A nanobody against an EF-Ts dimerisation domain protein

The surface covered by this nanobody is made up of a long loop, the short helical stretches that precede it, and a neighboring patch of beta strand. It mixes nonpolar side chains with exposed backbone and charges of both signs. It belongs to a translation elongation factor EF-Ts/EF1B dimerisation domain-containing protein from a Xanthomonadales bacterium. All structures here are computed, and so is every verdict on whether a change helps binding, harms it or leaves it alone.

Target sequence: MSRPSAPALRYREAYVHENRIGVLVEFALESEFTMRIDAFGELARQVAMQIAATDPSSLEALLEQAWLRAPERSVATHIGQVGAVLQERLEIARFIRWG

Starting nanobody: QVQLQESGGGLVQAGGSLRLSCAASGTTVSENVSGWYRQAPGKERELVASIVRDIFTDYADSVKGRFTISRDNAKNTVYLQMNSLKPEDTAVYYCAVFRVSRSATREYYVYWGQGTQVTVSS

The two are predicted to dock like this:
């Protein structure tokens, strides 16, 4: 029994903190239109900044963290809320933190 | 039992300064994320400033350059220095302390203070 595949499109956001810590995070999504929406771009930047600040050891660890800007909800919940507003299936595919 | 006690609020003239303090007990601020959030009448609570590991800070755009978050780990206290205050900064300010783990832990908590009122008159 096959599962639905992840969204096919990829968006990459980079963040460098004080020339010391670099983050590249990749989002999976279904629509190129979403890549141009300010709300998505802000989400992508905020996720990259949170990865830099909190150094999660895995995607699962990141998704379980409190969202720093609104700690009453998890990162996973926040991404889901943004996806719902944008009518978009948003997922984090992978990330790397160098520093 | 975790307790967060905010202090330093009050009435201040526009252009003035205030320093908020959040004394924590029952938890260690240096091992957690600390933050200041505010809620004005009729608005949702919003981030003002957060600090992670004393080297990562984040600020709301509306306060950037005017407000500074800091911690004194020996006193287990989080501060918010507010300069060049504006009437739109009027709100109840809440201290929050919460753990953000590097690993998946299934434990998730946020501790909130009771709030301190800041009122900026024009």
């Amino acid at each position: 029994m096959s599962r639905p595949s992840a969204p096919a499109l990829r968006y990459r956001e980079a963040y460098v903190h004080e020339n010391r810590i670099g983050v590249l995070v990749e989002f999976a999504l279904e629509s190129e239109f979403t890549m141009r929406i300010d709300a998505f771009g802000e989400l992508a930047r905020q996720v990259a900044m949170q990865i830099a600040a909190t150094d999660p050891s895995s995607l699962e660890a990141l998704l379980e963290q409190a969202w720093l800007r609104a700690p009453e909800r998890s990162v996973a919940t926040h991404i889901g809320q943004v996806g719902a507003v944008l009518q978009e299936r948003l997922e984090i595919a992978r990330f790397i933190r160098w520093g | 039992q975790v307790q967060l006690q905010e202090s330093g609020g009050g009435l201040v003239q526009a252009g003035g300064s205030l320093r908020l303090s959040c004394a924590a007990s029952g938890t260690t601020v240096s091992e957690n994320v600390s933050g200041w959030y505010r809620q004005a009448p009729g608005k949702e609570r919003e981030l003002v400033a957060s600090i992670v590991r004393d080297i990562f800070t984040d600020y709301a755009d509306s306060v950037k350059g005017r407000f500074t978050i800091s911690r004194d780990n020996a006193k287990n206290t989080v501060y918010l220095q507010m300069n060049s205050l504006k009437p739109e900064d009027t709100a109840v300010y809440y201290c929050a302390v919460f753990r953000v783990s590097r690993s998946a832990t299934r434990e998730y908590y946020v501790y909130w203070g009771q709030g301190t009122q800041v009122t900026v008159s024009s």

Residues are numbered sequentially along each chain, without an antibody numbering scheme. At the outset, the binder's Val33, Val52 and Phe98 gather around target Leu68, while its Tyr37, Phe98, Val110 and Trp112 surround target Pro71. CDR2 reaches the strand at target His17, and CDR3 follows the target from Thr54 onward. Each round makes one or two swaps in the binder and is compared with the parent sequence, the best design so far.

The first round combines Y59D in CDR2 with S103L in CDR3, and the variant is predicted to bind more weakly. Asp59 keeps the backbone hydrogen bond that Tyr59 makes to target Arg69. Ser103 only grazes target Ser57 and Ala61, and leucine finds no lasting partner. The pose shifts, gaining a salt bridge to target Arg73 but loosening CDR3 from target Gln65 and Ala66. Either swap could be responsible.

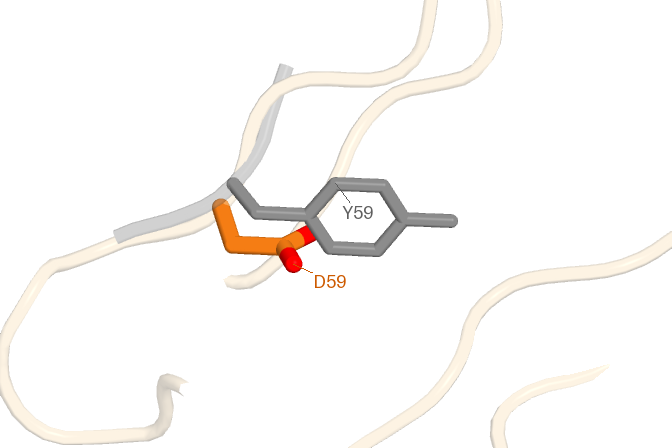
The Y59D site, with no target residue near enough to draw; close-ups show the old side chain in gray, the new one in orange and target residues in blue. Throughout, dashed lines are the polar contacts of just the one model drawn; a bond that most other predictions lack is treated as absent in the text.

V100I, in CDR3, scores level with the parent sequence and is not kept. Isoleucine retains valine's contacts with target Thr54 and Gln65 and also reaches Leu68. There seems to be room for the extra carbon, but little reward for it.

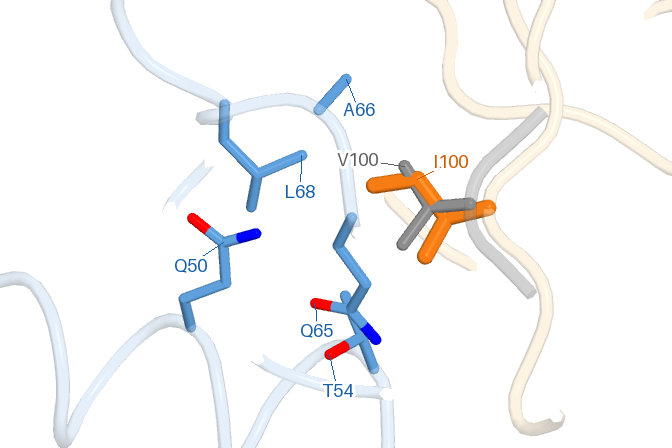
V100I among target Thr54, Gln65, Ala66 and Leu68.

Next comes V110L, also in CDR3, which is predicted to bind more tightly. Valine touches only target Pro71, whereas the longer leucine spans Pro71 and Glu72. The broader packing probably outweighs the loss of two hydrogen bonds from binder Tyr108 to the backbone of target Glu72 and Arg73. Leu110 enters the parent sequence.

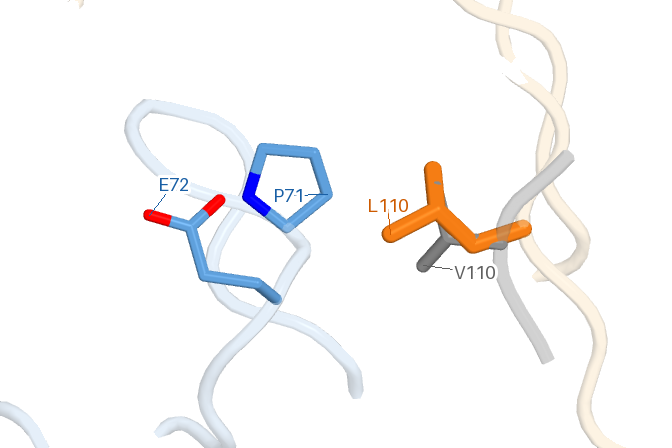
V110L beside target Pro71 and Glu72.

The CDR3 pair T105S and Y108R scores above this new parent. Thr105 has by now almost lost touch with target Glu64, and Ser105 restores a backbone hydrogen bond to it. Arg108 gives up tyrosine's packing against target Ala66 but still bonds to the backbone of Pro71. A positive side chain may suit a region flanked by target Glu64 and Glu72, although no salt bridge appears. Both swaps are carried forward, with their separate contributions unknown.

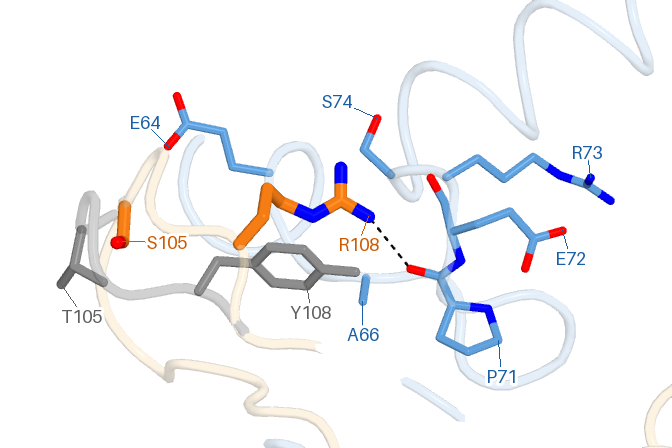
Y108R and T105S with target Glu64, Ala66, Pro71 and Glu72.

With A104R and L110F, the design becomes a far poorer predicted binder. Ala104 rests against target Glu60 and Ala61, while arginine holds no steady contact despite the acid nearby. Phe110 keeps target Glu72 but lets go of Pro71, and the binder's Ser101 and Arg102 each lose a hydrogen bond. Each swap thus gives up a nonpolar contact, a plausible cost in both cases.

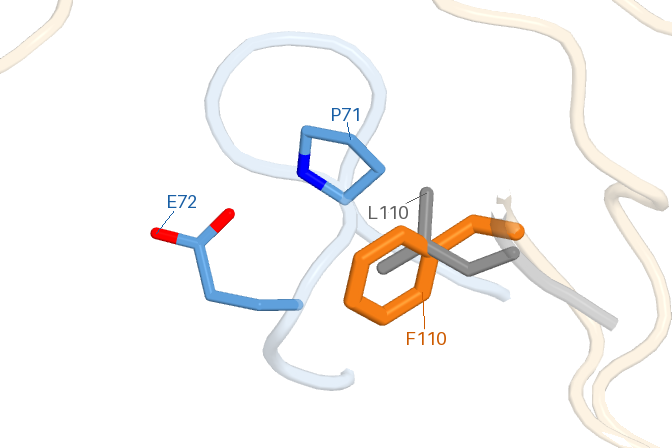
L110F beside target Pro71 and Glu72.

F98Y together with R99V, at the base of CDR3, is computed to be strongly unfavorable. Tyr98 preserves phenylalanine's contacts with target Ala66, Leu68 and Pro71 and adds a hydrogen bond to the Leu68 backbone. Val99 loses only arginine's faint touch on target Ala66, and binder Ile55 drops its bond to target His17. These changes hardly explain so large a fall. Burying a hydroxyl may be costly, or Arg99 may support the shape of CDR3.

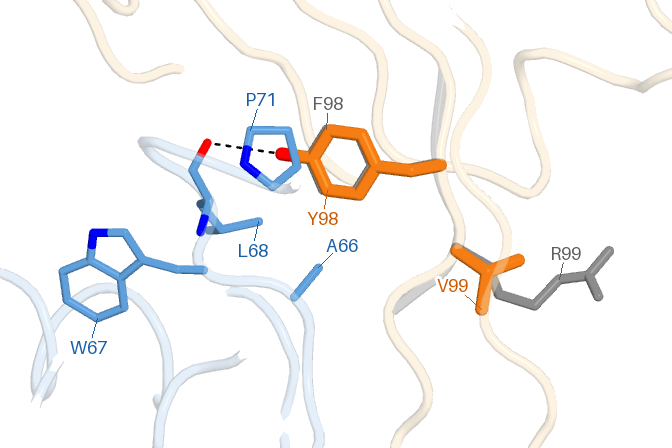
F98Y and R99V near target Ala66, Trp67, Leu68 and Pro71.

Y59S leaves predicted binding essentially unchanged, and the parent sequence stands. Tyr59 bonds to target Arg69 through its backbone, and serine retains only a marginal contact. Neither the ring nor that bond appears to be essential.

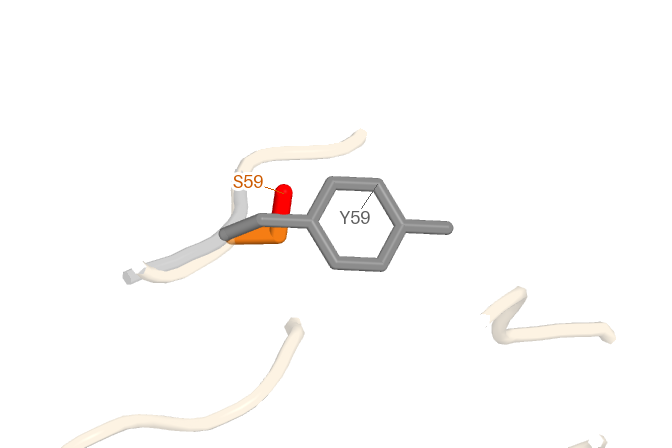
The Y59S site, with no target residue near enough to draw.

The following round pairs S103T with the reversion R108Y and scores below the parent sequence. Thr103 loses serine's slight contact with the target. Tyr108 settles against target Glu64 and Gln65, bonding to the Glu64 backbone instead of that of Pro71, and binder Ser105 loses its own bond to Glu64. Tyrosine may be competing with Ser105 here, though the threonine could also contribute.

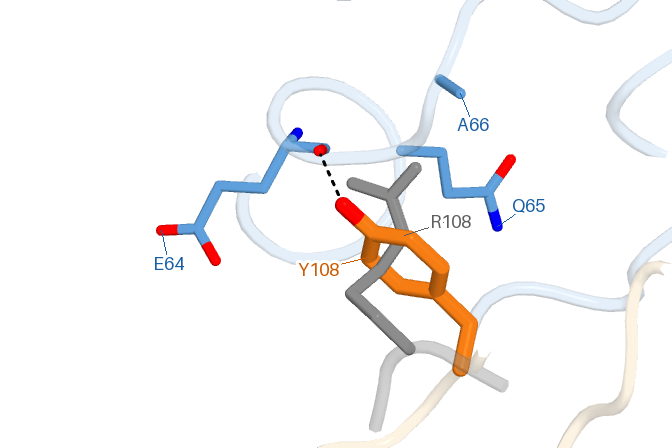
R108Y near target Glu64, Gln65 and Ala66, with the old binder laid onto the new pose.

For D58Y in CDR2, the computed effect is about neutral. Aspartate forms a salt bridge with target Arg69, whereas tyrosine hydrogen-bonds to that arginine and lies against both it and Met49. Packing apparently makes up for the lost charge pair, amid several small rearrangements elsewhere in CDR2. Asp58 stays.

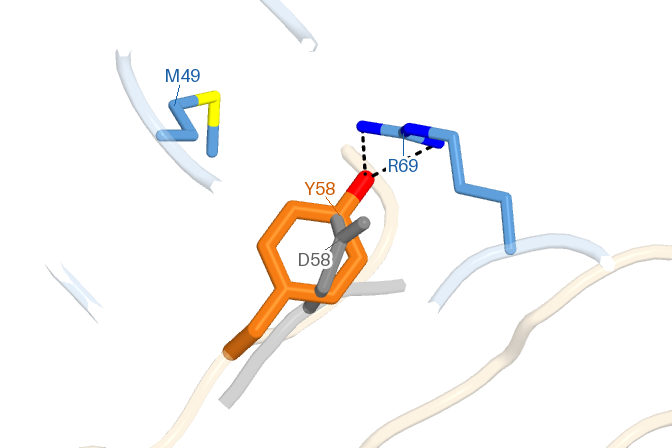
D58Y with target Met49 and Arg69.

V100G is predicted to bind much more weakly. Valine fills the space by target Thr54 and Gln65, while glycine scarcely reaches Thr54. Binder Val52 also parts from target Leu68, and binder Ser105 from Glu64. Since isoleucine is tolerated, the position seems to need nonpolar bulk, and glycine may additionally make CDR3 too flexible.

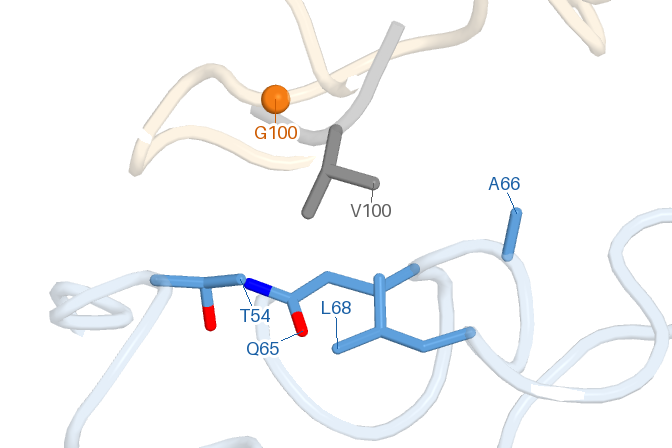
V100G among target Thr54, Gln65, Ala66 and Leu68.

F56W in CDR2, made with A104L, scores about the same as the parent sequence and is set aside. Phe56 sits against target His17, Ile21, Ala52 and Ala53, and tryptophan trades Ile21 for Tyr15 and Met49. Leu104 adds target Glu64 to alanine's contacts, while binder Ser105 loses its bond there. Both larger residues seem to fit, though a gain at one could mask a loss at the other.

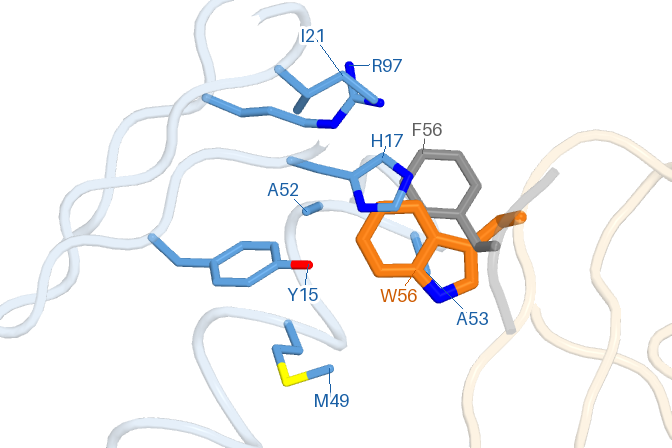
F56W with target Tyr15, His17, Ile21, Met49, Ala52 and Ala53.

Combining F56D with S103A gives a far poorer predicted binder. No reliable pose emerges, so the new contacts cannot be described. Ser103 contributes little direct contact, whereas Phe56 covers a largely nonpolar patch where a carboxylate would be poorly compensated for shedding water. That makes F56D the likelier cause, although it is not tested alone.

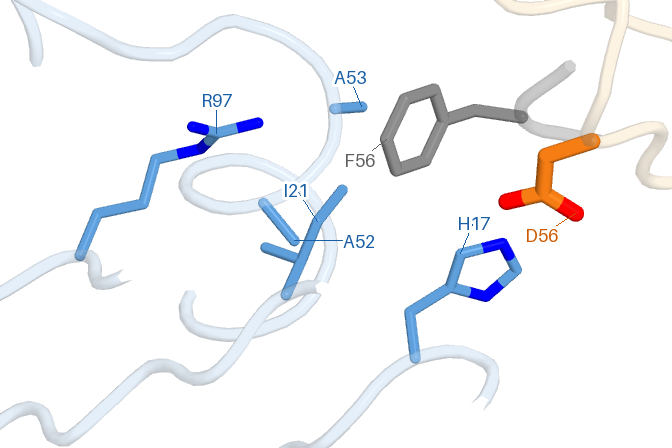
F56D with target His17, Ile21, Ala52 and Ala53.

F98H is computed to be unfavorable. Phenylalanine bridges target Ala66, Leu68 and Pro71, but histidine touches only Pro71. The smaller, more polar ring probably covers this hydrophobic stretch less well.

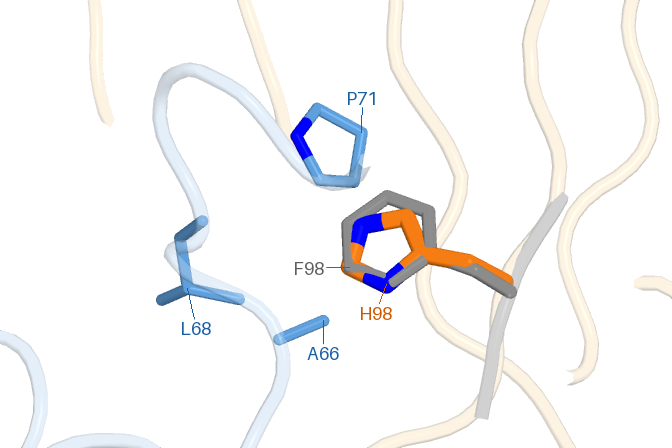
F98H near target Ala66, Leu68 and Pro71.

A design carrying I55E in CDR2 and A104P in CDR3 is predicted to bind more tightly. Ile55 offers a backbone hydrogen bond to target His17, and glutamate replaces this with a salt bridge to Arg20. Pro104 keeps alanine's contacts with target Glu60 and Ala61 and may stiffen CDR3. The gain could come from the charge pair, the rigidity or both, and the two swaps join the parent sequence.

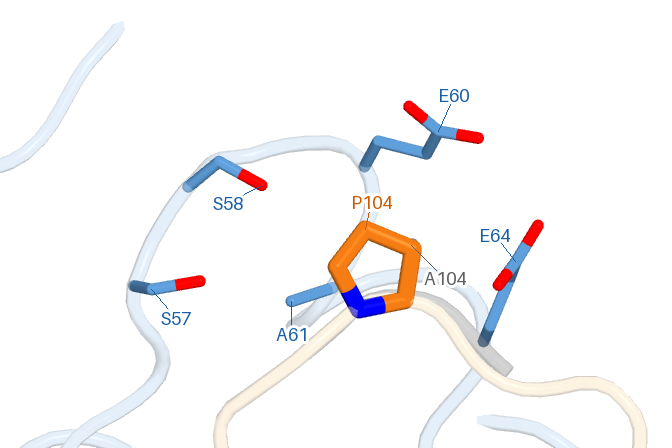
A104P near target Ser57, Glu60, Ala61 and Glu64.

F98Y returns, now with L110V, and the variant scores below the parent sequence. Tyr98 touches the same three target residues as phenylalanine, this time without an added hydrogen bond. Val110 keeps target Pro71 but loses Glu72. Undoing the earlier leucine gain may be enough to account for the result, so the effect of tyrosine remains uncertain.

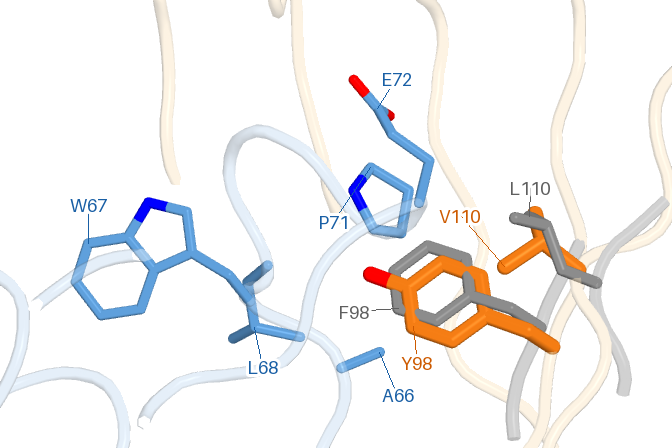
F98Y and L110V with target Ala66, Leu68, Pro71 and Glu72.

D58E with S101G is predicted to bind more weakly. Glu58 keeps the salt bridge to target Arg69, and Gly101 keeps the backbone bond to target Gln65. The losses lie elsewhere: binder Tyr59 no longer bonds to Arg69, and binder Arg106 loses a salt bridge with target Glu64. The longer acid or the more flexible glycine may disturb its neighbors.

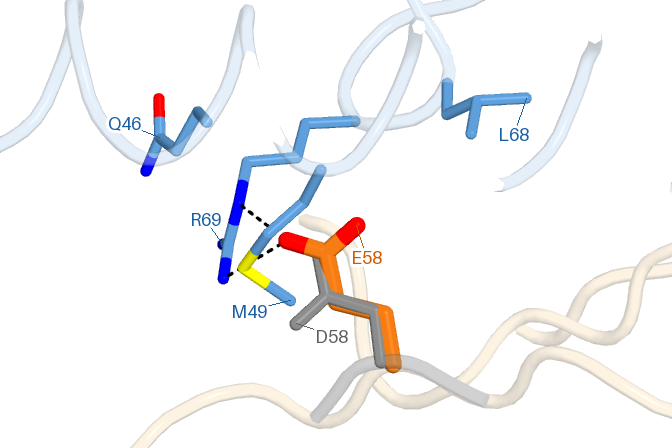
D58E near target Met49, Leu68 and Arg69.

The best design overall carries I55E, A104P, T105S, Y108R and V110L. It is a far better predicted binder than the starting nanobody, and its interface is modelled with confidence.

Final nanobody: QVQLQESGGGLVQAGGSLRLSCAASGTTVSENVSGWYRQAPGKERELVASIVRDEFTDYADSVKGRFTISRDNAKNTVYLQMNSLKPEDTAVYYCAVFRVSRSPSRERYLYWGQGTQVTVSS

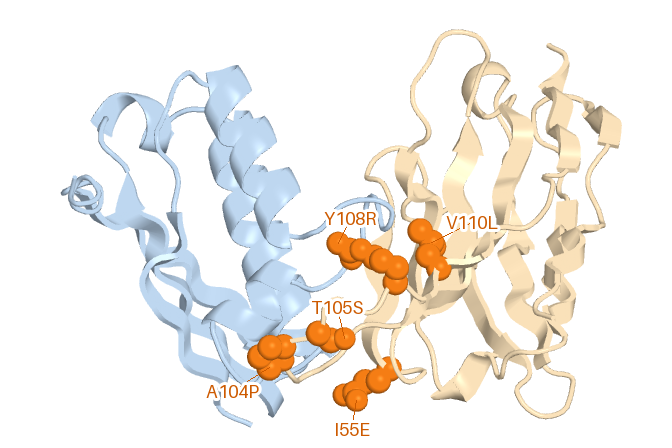
The final complex, with the target in pale blue, the binder in pale orange and the changed side chains as orange spheres.

The predictions favor a binder that encloses target Leu68 and Pro71 in hydrophobic side chains, with phenylalanine at binder position 98 and leucine at 110, supported by Val33, Tyr37, Val52 and Trp112. They also favor valine or isoleucine at 100 and a large aromatic at 56, over target Ala52 and Ala53. Around this core, the binder's Glu55, Asp58, Arg102 and Arg106 pair with the target's Arg20, Arg69, Asp55 and Glu64, respectively, though tyrosine serves about equally at 58. Pro104, Ser105 and Arg108 belong to favorable pairs of swaps, without individual proof.

The swaps to avoid on these predictions are glycine at 100, histidine at 98 and a return to valine at 110. Less certainly, because they occur only in pairs, the same applies to aspartate at 56, tyrosine at 98, arginine at 104, phenylalanine at 110 and replacements of Ser103. Added contacts alone are a poor guide, since several larger side chains touch more of this target without improving predicted binding.